The binder covered a patch of the chemotaxis protein CheY from Geobacteraceae where a largely hydrophobic helical face meets a set of loops, with acidic side chains along one edge. It was a nanobody (VHH), and residues are numbered sequentially along each chain. Nothing was measured in the laboratory: every structure and outcome was a computed prediction.

Target sequence: MGGNFVVKRRVLIVDDTADIRLMLRYLIERENYEIVAEAADGVEAVERFFECRPDITIMDIDLPFKSGVQAAREILSRNGGARIIFCSGTAKHQELSELGSGGELPSFIRKPFLPAQLYRAMDMQC

Starting nanobody: QVQLVESGGGSVQAGGSLRLSCAASGYTFRGYVNAWFRQAPGKGDERVAVIMEYVGFTNYADSVKGRFTISQDNAKNTVYLQMNSLKPEDTALYYCASYDPAGSSSGKRNWGQGTQVTVSS

Structure prediction before any mutation:
């Protein structure tokens, strides 16, 4: 009986567009996940990450003040185990490859995306 | 150039219905974030409804939830707002907005000029 407990994975969503954050919350909360924080820019993203310590961060690249790549670099420099999934309409592979401490690139989902693409990226295991 | 043209506005008695249309030219609504806004006299803009058809997502302002329905027809490149059970406080200029989420860093949105809805008691 005690083995039937399922712990929801804790998610931070970062996007500068409020309606996109609402859409992400809708898709993510339908599954076995919990949104623990939201951020609208890269400075906020770093702050919320260390405040809430999420299991997964869904990160837009094109953010005001600090780009998602810059925010991810800062997060990974302080927490090399952080799991970041980029969700953006633009990506430069060179910039993303520079984040690959431990030898693997962060996951990337190009907008517009199908829900299955998001869920597949989120379900990848350590 | 991208253009959004609204139609379907007019005058209606309270309790009535109207259907607004927003037709796009110069691009397709598929894959875009599409929304209806309204501006009542002396008030700021209110986002009434949003649709991201490619993920099956819609959301509504609390003031219209259960009464209004946003939908999208990709073949006609048109976004609709079905407005039922209209109230005098729904009187406003209604306009659509659209943007490509792939270019979201630009913040550029395409706006229509609007169609007037007047609801009399």
């Amino acid at each position: 009986m005690g083995g039937n407990f399922v712990v929801k994975r804790r998610v931070l969503i970062v996007d500068d567009t409020a309606d996109i954050r609402l859409m992400l919350r809708y898709l993510i909360e339908r599954e076995n996940y919990e949104i623990v924080a939201e951020a609208a820019d890269g400075v906020e993203a770093v702050e919320r990450f260390f405040e809430c310590r999420p299991d997964i961060t869904i990160m837009d690249i094109d953010l005001p003040f600090k780009s998602g790549v810059q925010a991810a670099r800062e997060i990974l420099s302080r927490n090399g185990g952080a799991r970041i999934i980029f969700c953006s309409g633009t990506a430069k592979h060179q910039e993303l490859s520079e984040l690959g401490s431990g030898g693997e690139l962060p996951s990337f989902i190009r907008k517009p995306f199908l829900p299955a693409q998001l869920y597949r990226a989120m379900d990848m295991q350590c | 150039q991208v253009q959004l043209v609204e139609s379907g506005g007019g005058s209606v008695q309270a309790g009535g219905s109207l259907r607004l249309s927003c037709a796009a030219s110069g691009y397709t609504f598929r894959g875009y974030v599409n929304a209806w806004f309204r501006q009542a006299p002396g008030k700021g803009d209110e986002r009434v409804a949003v649709i991201m058809e490619y993920v099956g997502f819609t959301n509504y302002a609390d003031s219209v939830k259960g009464r209004f329905t946003i939908s999208q027809d990709n073949a006609k490149n048109t976004v609709y707002l079905q407005m039922n059970s209209l109230k005098p406080e729904d009187t406003a200029l209604y306009y659509c907005a659209s943007y490509d989420p792939a270019g979201s860093s630009s913040g550029k949105r395409n706006w229509g000029q609007g169609t007037q809805v007047t609801v009399s008691s």

In the starting model, the nanobody's CDR2 lay across the target's helical face. Its M52 touched target D19, I20 and M23, V55 touched M23, L27 and P115, and F57 touched L22, M23 and Y26, while Y54 reached P112 in an adjoining loop. Target D19 also met the binder's V50 and formed a salt bridge with its framework residue R47. From CDR3, Y99 rested against target T17 and P101 against K111. Each round introduced mutations into the parent sequence, the best design up to that point, and was compared with it.

Round 1 introduced Y54W in CDR2, and predicted binding was stronger. The tyrosine had reached only target P112, whereas the tryptophan also contacted M23 and F113. Its larger ring system probably bridged the nonpolar surface between the target's helix and loop. The binder's S104 also gained a contact with target D62. Y54W entered the parent sequence.

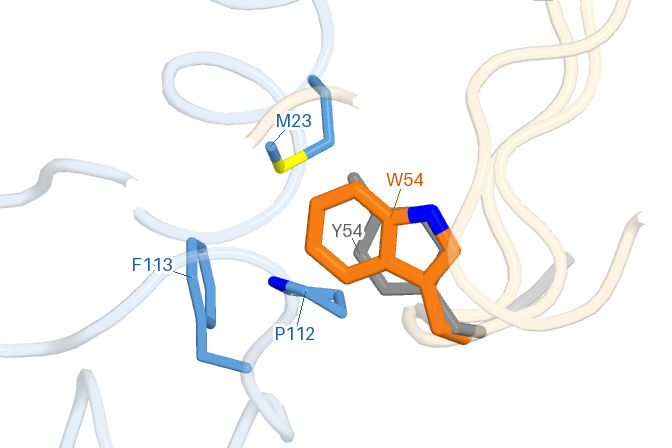
Y54W with target M23, P112 and F113; in the close-ups, the old side chain is gray, the new one orange and the target's residues blue. Throughout, dashed lines are the polar contacts of just the one model drawn; a bond that most other predictions lack is treated as absent in the text.

Round 2 tested P101N in CDR3, which ranked lower and was dropped. Asparagine touched target K111 and P112 just as proline did in the parent, but the binder's V55 lost its contact with F113. The local contacts did not explain the decline. Proline may have stiffened CDR3, or offered a better nonpolar partner for the target's own proline.

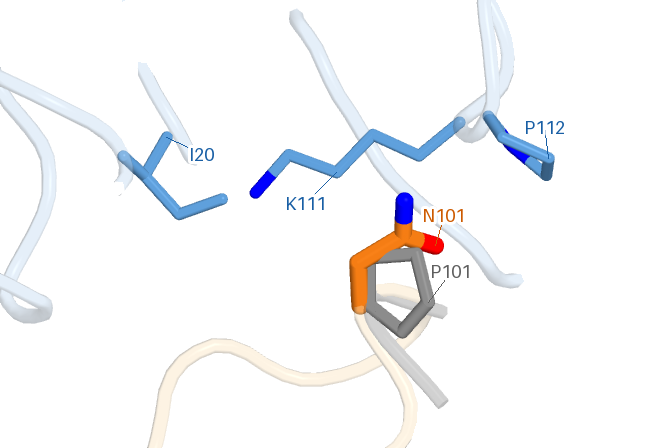
P101N with target I20, K111 and P112.

In round 3, G56Y/S105G/S106G left predicted binding essentially unchanged. In CDR2, the new Y56 reached target P115, where glycine had made no stable contact. In CDR3, position 105 only grazed target D16 and D62 as either serine or glycine, and position 106 stayed unengaged. The added aromatic contact brought no net benefit in this combination, and the parent sequence was retained.

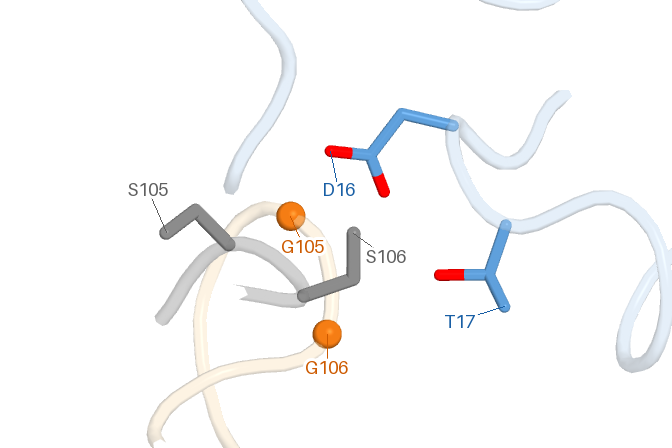
S105G and S106G with target D16 and T17.

Round 4 combined G31P/F57Y/S106G, and the variant ranked lower. In CDR1, proline firmed up a marginal contact with target P112, while position 106 remained out of contact. Y57 kept target L22 and Y26 but lost M23. The binder's V50, M52 and W54 also lost target D19, I20 and F113, respectively, although Y99 gained a hydrogen bond to D19. This suggested looser CDR2 packing, perhaps from the added hydroxyl at position 57, but no mutation was isolated. None was kept.

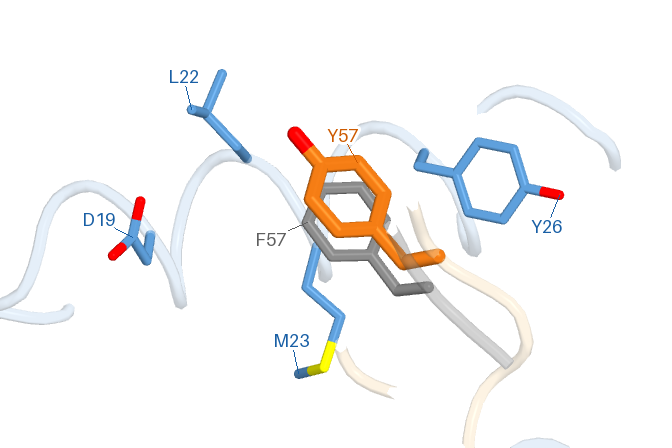
F57Y with target D19, L22, M23 and Y26.

With F57W/S105R/R109Y in round 5, predicted binding was stronger. W57 preserved the phenylalanine's contacts with target L22, M23 and Y26 and extended to D19. Where serine had scarcely reached the acidic loops, R105 lay against target D16 and D62, forming a salt bridge with D16 and a backbone hydrogen bond to D62. The neighboring S104 lost its contact with D62, and position 109 had no stable target contact before or after. Broader aromatic coverage and a complementary charge were both plausible contributors, though the credit could not be divided. All three mutations were carried forward.

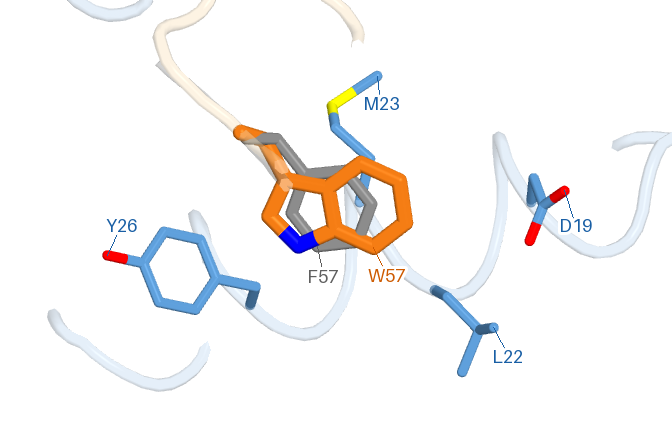
F57W with target D19, L22, M23 and Y26.

Round 6 brought V55Y/A102Q/R105Y, which ranked far lower and was rejected. The variant could not be placed reliably on the target, so its contacts could not be read. In the parent, V55 sat among target M23, L27, F113 and P115, A102 lay against G89, and R105 paired with D16. Larger side chains may have crowded the first two sites, and tyrosine removed the charge at the third, but the cause remained unresolved.

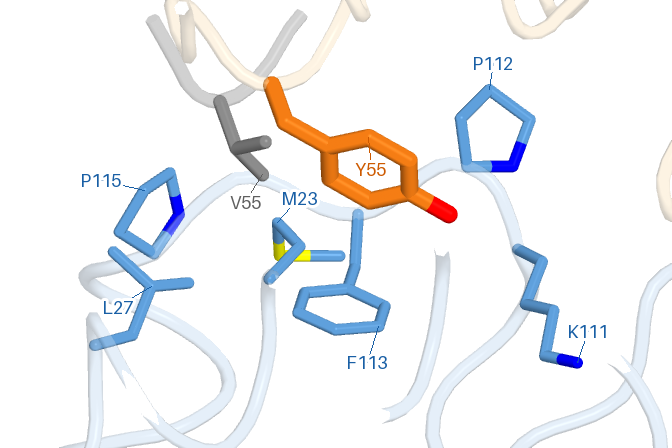
V55Y with target M23, L27, K111, P112, F113 and P115.

Round 7 made the single mutation W54F, and predicted binding was much weaker. Like the original tyrosine, phenylalanine touched only target P112, giving up M23 and F113. A new salt bridge between the binder's R105 and target D62 did not compensate. Both single-ring residues had now fallen short of tryptophan, implying that the reach of the side chain mattered more than aromatic character alone. W54 was retained.

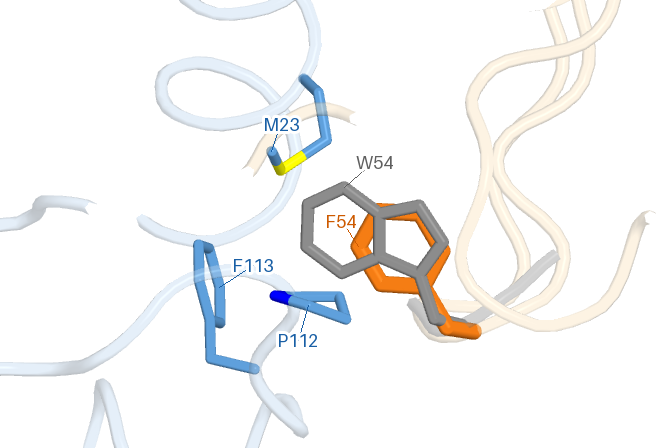
W54F with target M23, P112 and F113.

The round 8 variant, Y99F/S104R/R105W, ranked far below the parent. F99 kept the tyrosine's contact with target T17. W105 shifted to target L63 and P64, abandoning the salt bridge with D16 and the hydrogen bond to D62. R104 only brushed those aspartates, so an arginine one position earlier did not restore the pairing. The lost polar interactions were a likely cost, although the other mutations may have contributed. The set was discarded.

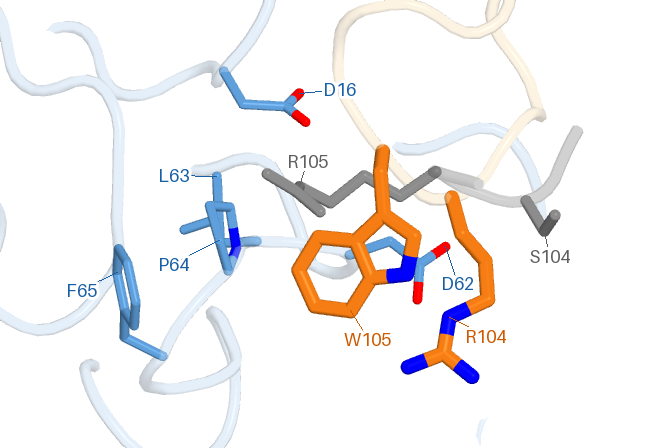
R105W and S104R with target D16, D62, L63, P64 and F65.

Round 9 paired W54F/R105I, and predicted binding was much weaker. F54 again reached only target P112. I105 lay against target D62 and L63 but made neither of the arginine's polar interactions. Because W54F had caused a large decline by itself, this round said little about the separate cost of isoleucine. The parent sequence stood.

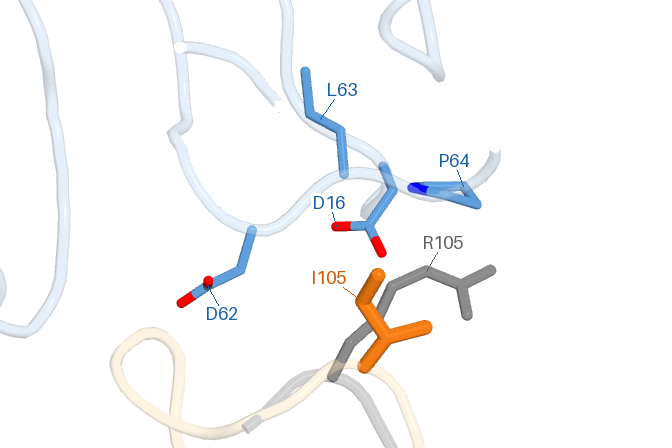
R105I with target D16, D62, L63 and P64.

In round 10, the CDR2 mutations E53D/G56D ranked higher. Neither position made a stable target contact before or after, but the binder's W54 gained a contact with target I20. Direct contacts by the new residues therefore did not explain the improvement. The aspartates may have adjusted the loop's conformation and seated the tryptophan more closely against the helix. Both joined the parent sequence.

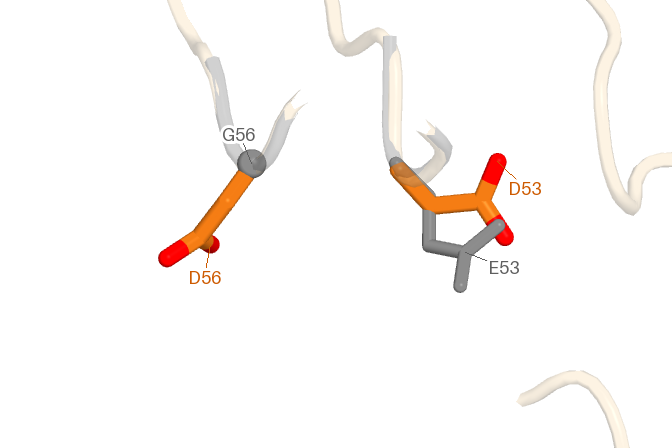
E53D and G56D, with no target residue near enough to be drawn.

Round 11 introduced W57L/Y99K/S106N, for which predicted binding was much weaker. L57 kept target L22 and Y26 but lost M23. K99 replaced faint contacts with target T17 and I20 by a salt bridge with D19, and N106 lost the serine's slight contact with D16 and T17. Other binder contacts were rearranged: V33 replaced V50 against target D19, M52 and W54 both lost I20, and W54 and D56 gained backbone hydrogen bonds with F113 and Y26, respectively. The new polar interactions apparently did not offset the lost hydrophobic packing, and the mutations were dropped.

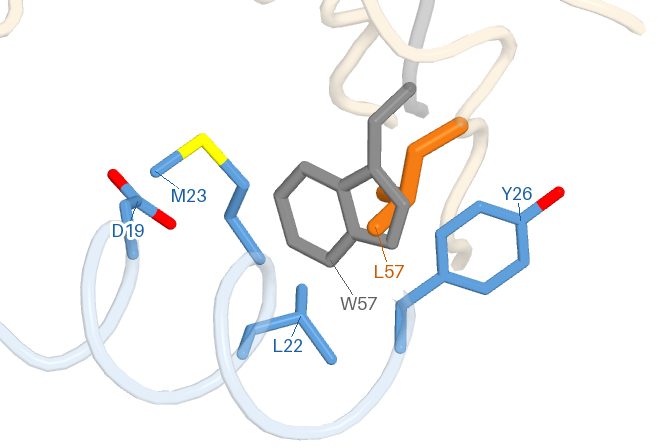
W57L with target D19, L22, M23 and Y26.

V50Y/Y99R, tested in round 12, ranked far lower and was not adopted. Y50 touched target D19 as valine had, and R99 formed a salt bridge with the same residue. The contacts did not account for the decline. Since D19 had been paired with the binder's R47 from the start, another cation may have added little, and a bulky tyrosine may have crowded the site.

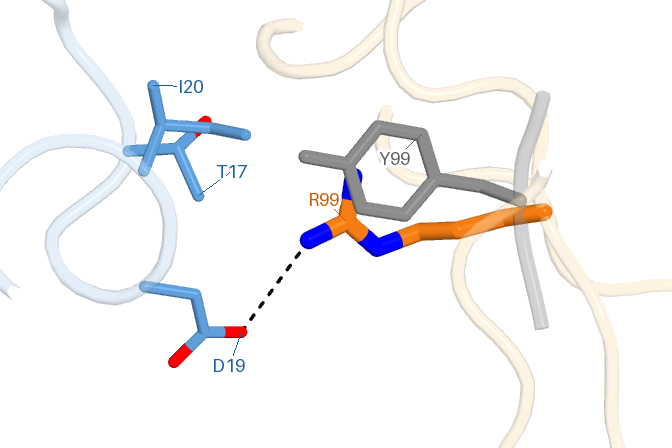
Y99R with target T17, D19 and I20.

Round 13 tested W57V alone, and predicted binding was much weaker. Valine, like leucine, held target L22 and Y26 but lost M23. Once more, the binder's V50 lost target D19, and M52 and W54 lost I20. New contacts from V33 to D19 and N59 to L22, with a hydrogen bond from Y99 to D19, did not make up the difference. Every variant in which position 57 lost M23 had ranked lower, suggesting that a large ring there helped seat all of CDR2. W57 stayed.

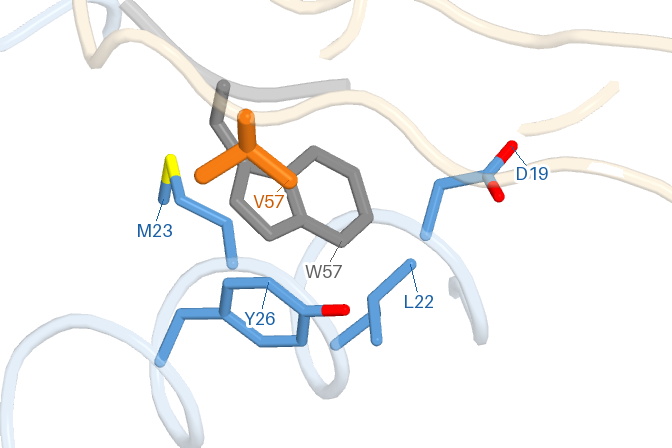
W57V with target D19, L22, M23 and Y26.

In round 14, Y109M in CDR3 ranked far lower, and no reliable binding pose emerged. The parent's Y109 only grazed target D19, so its contacts did not explain an effect of this size. The tyrosine may have supported the conformation of CDR3, although earlier designs had docked with arginine there. Y109 was retained.

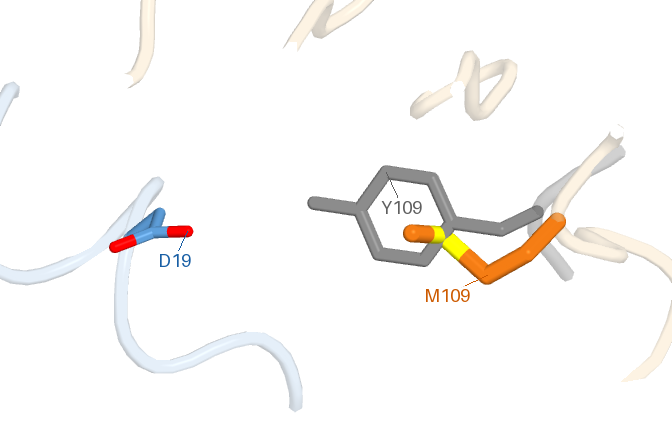
Y109M with target D19.

Round 15 applied A102D/G103I/S106Y to CDR3, and predicted binding was much weaker. D102 lay against target G89, which alanine had only skimmed along with K111. I103 lost the glycine's faint contact with T90, Y106 merely brushed D16, and the binder's P101 lost target P112. Larger side chains, including a branched one in place of glycine, may have distorted the loop. None was carried forward.

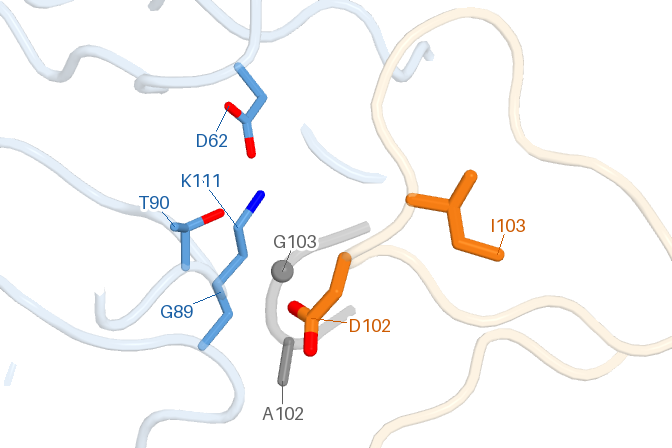
A102D and G103I with target D62, G89, T90 and K111.

The best design overall came from round 10 and carried E53D/Y54W/G56D/F57W/S105R/R109Y. It ranked far higher than the starting nanobody, and its interface was predicted with confidence.

Final nanobody: QVQLVESGGGSVQAGGSLRLSCAASGYTFRGYVNAWFRQAPGKGDERVAVIMDWVDWTNYADSVKGRFTISQDNAKNTVYLQMNSLKPEDTALYYCASYDPAGSRSGKYNWGQGTQVTVSS

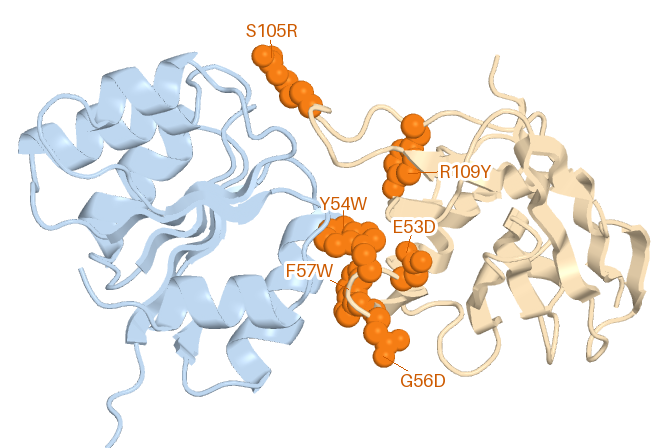
The final complex, with the target in pale blue, the binder in pale orange and side chains that differ from the start as orange spheres.

Overall, the predictions favored broad hydrophobic coverage of target M23 and its neighbors by CDR2. The clearest preferences, each supported by single mutations, were for the binder's W54, spanning target I20, M23, P112 and F113, and W57, covering L22, M23 and Y26. The binder's M52 and compact V55 completed this core, while R47 and V50 engaged target D19. In CDR3, proline was preferred to asparagine at position 101, beside target K111 and P112. Arginine at 105 appeared to suit the acidic edge, although it was never varied alone and kept only its contact with D62 in the final model. The binder's D53 and D56, as a pair, and Y109 were favored despite little direct contact.

The predictions disfavored smaller side chains at binder positions 54 and 57, and methionine at 109. With less certainty, because the mutations came in groups, they also argued against added bulk at 50, 55, 102 and 103, and against another positive charge at 99 facing target D19.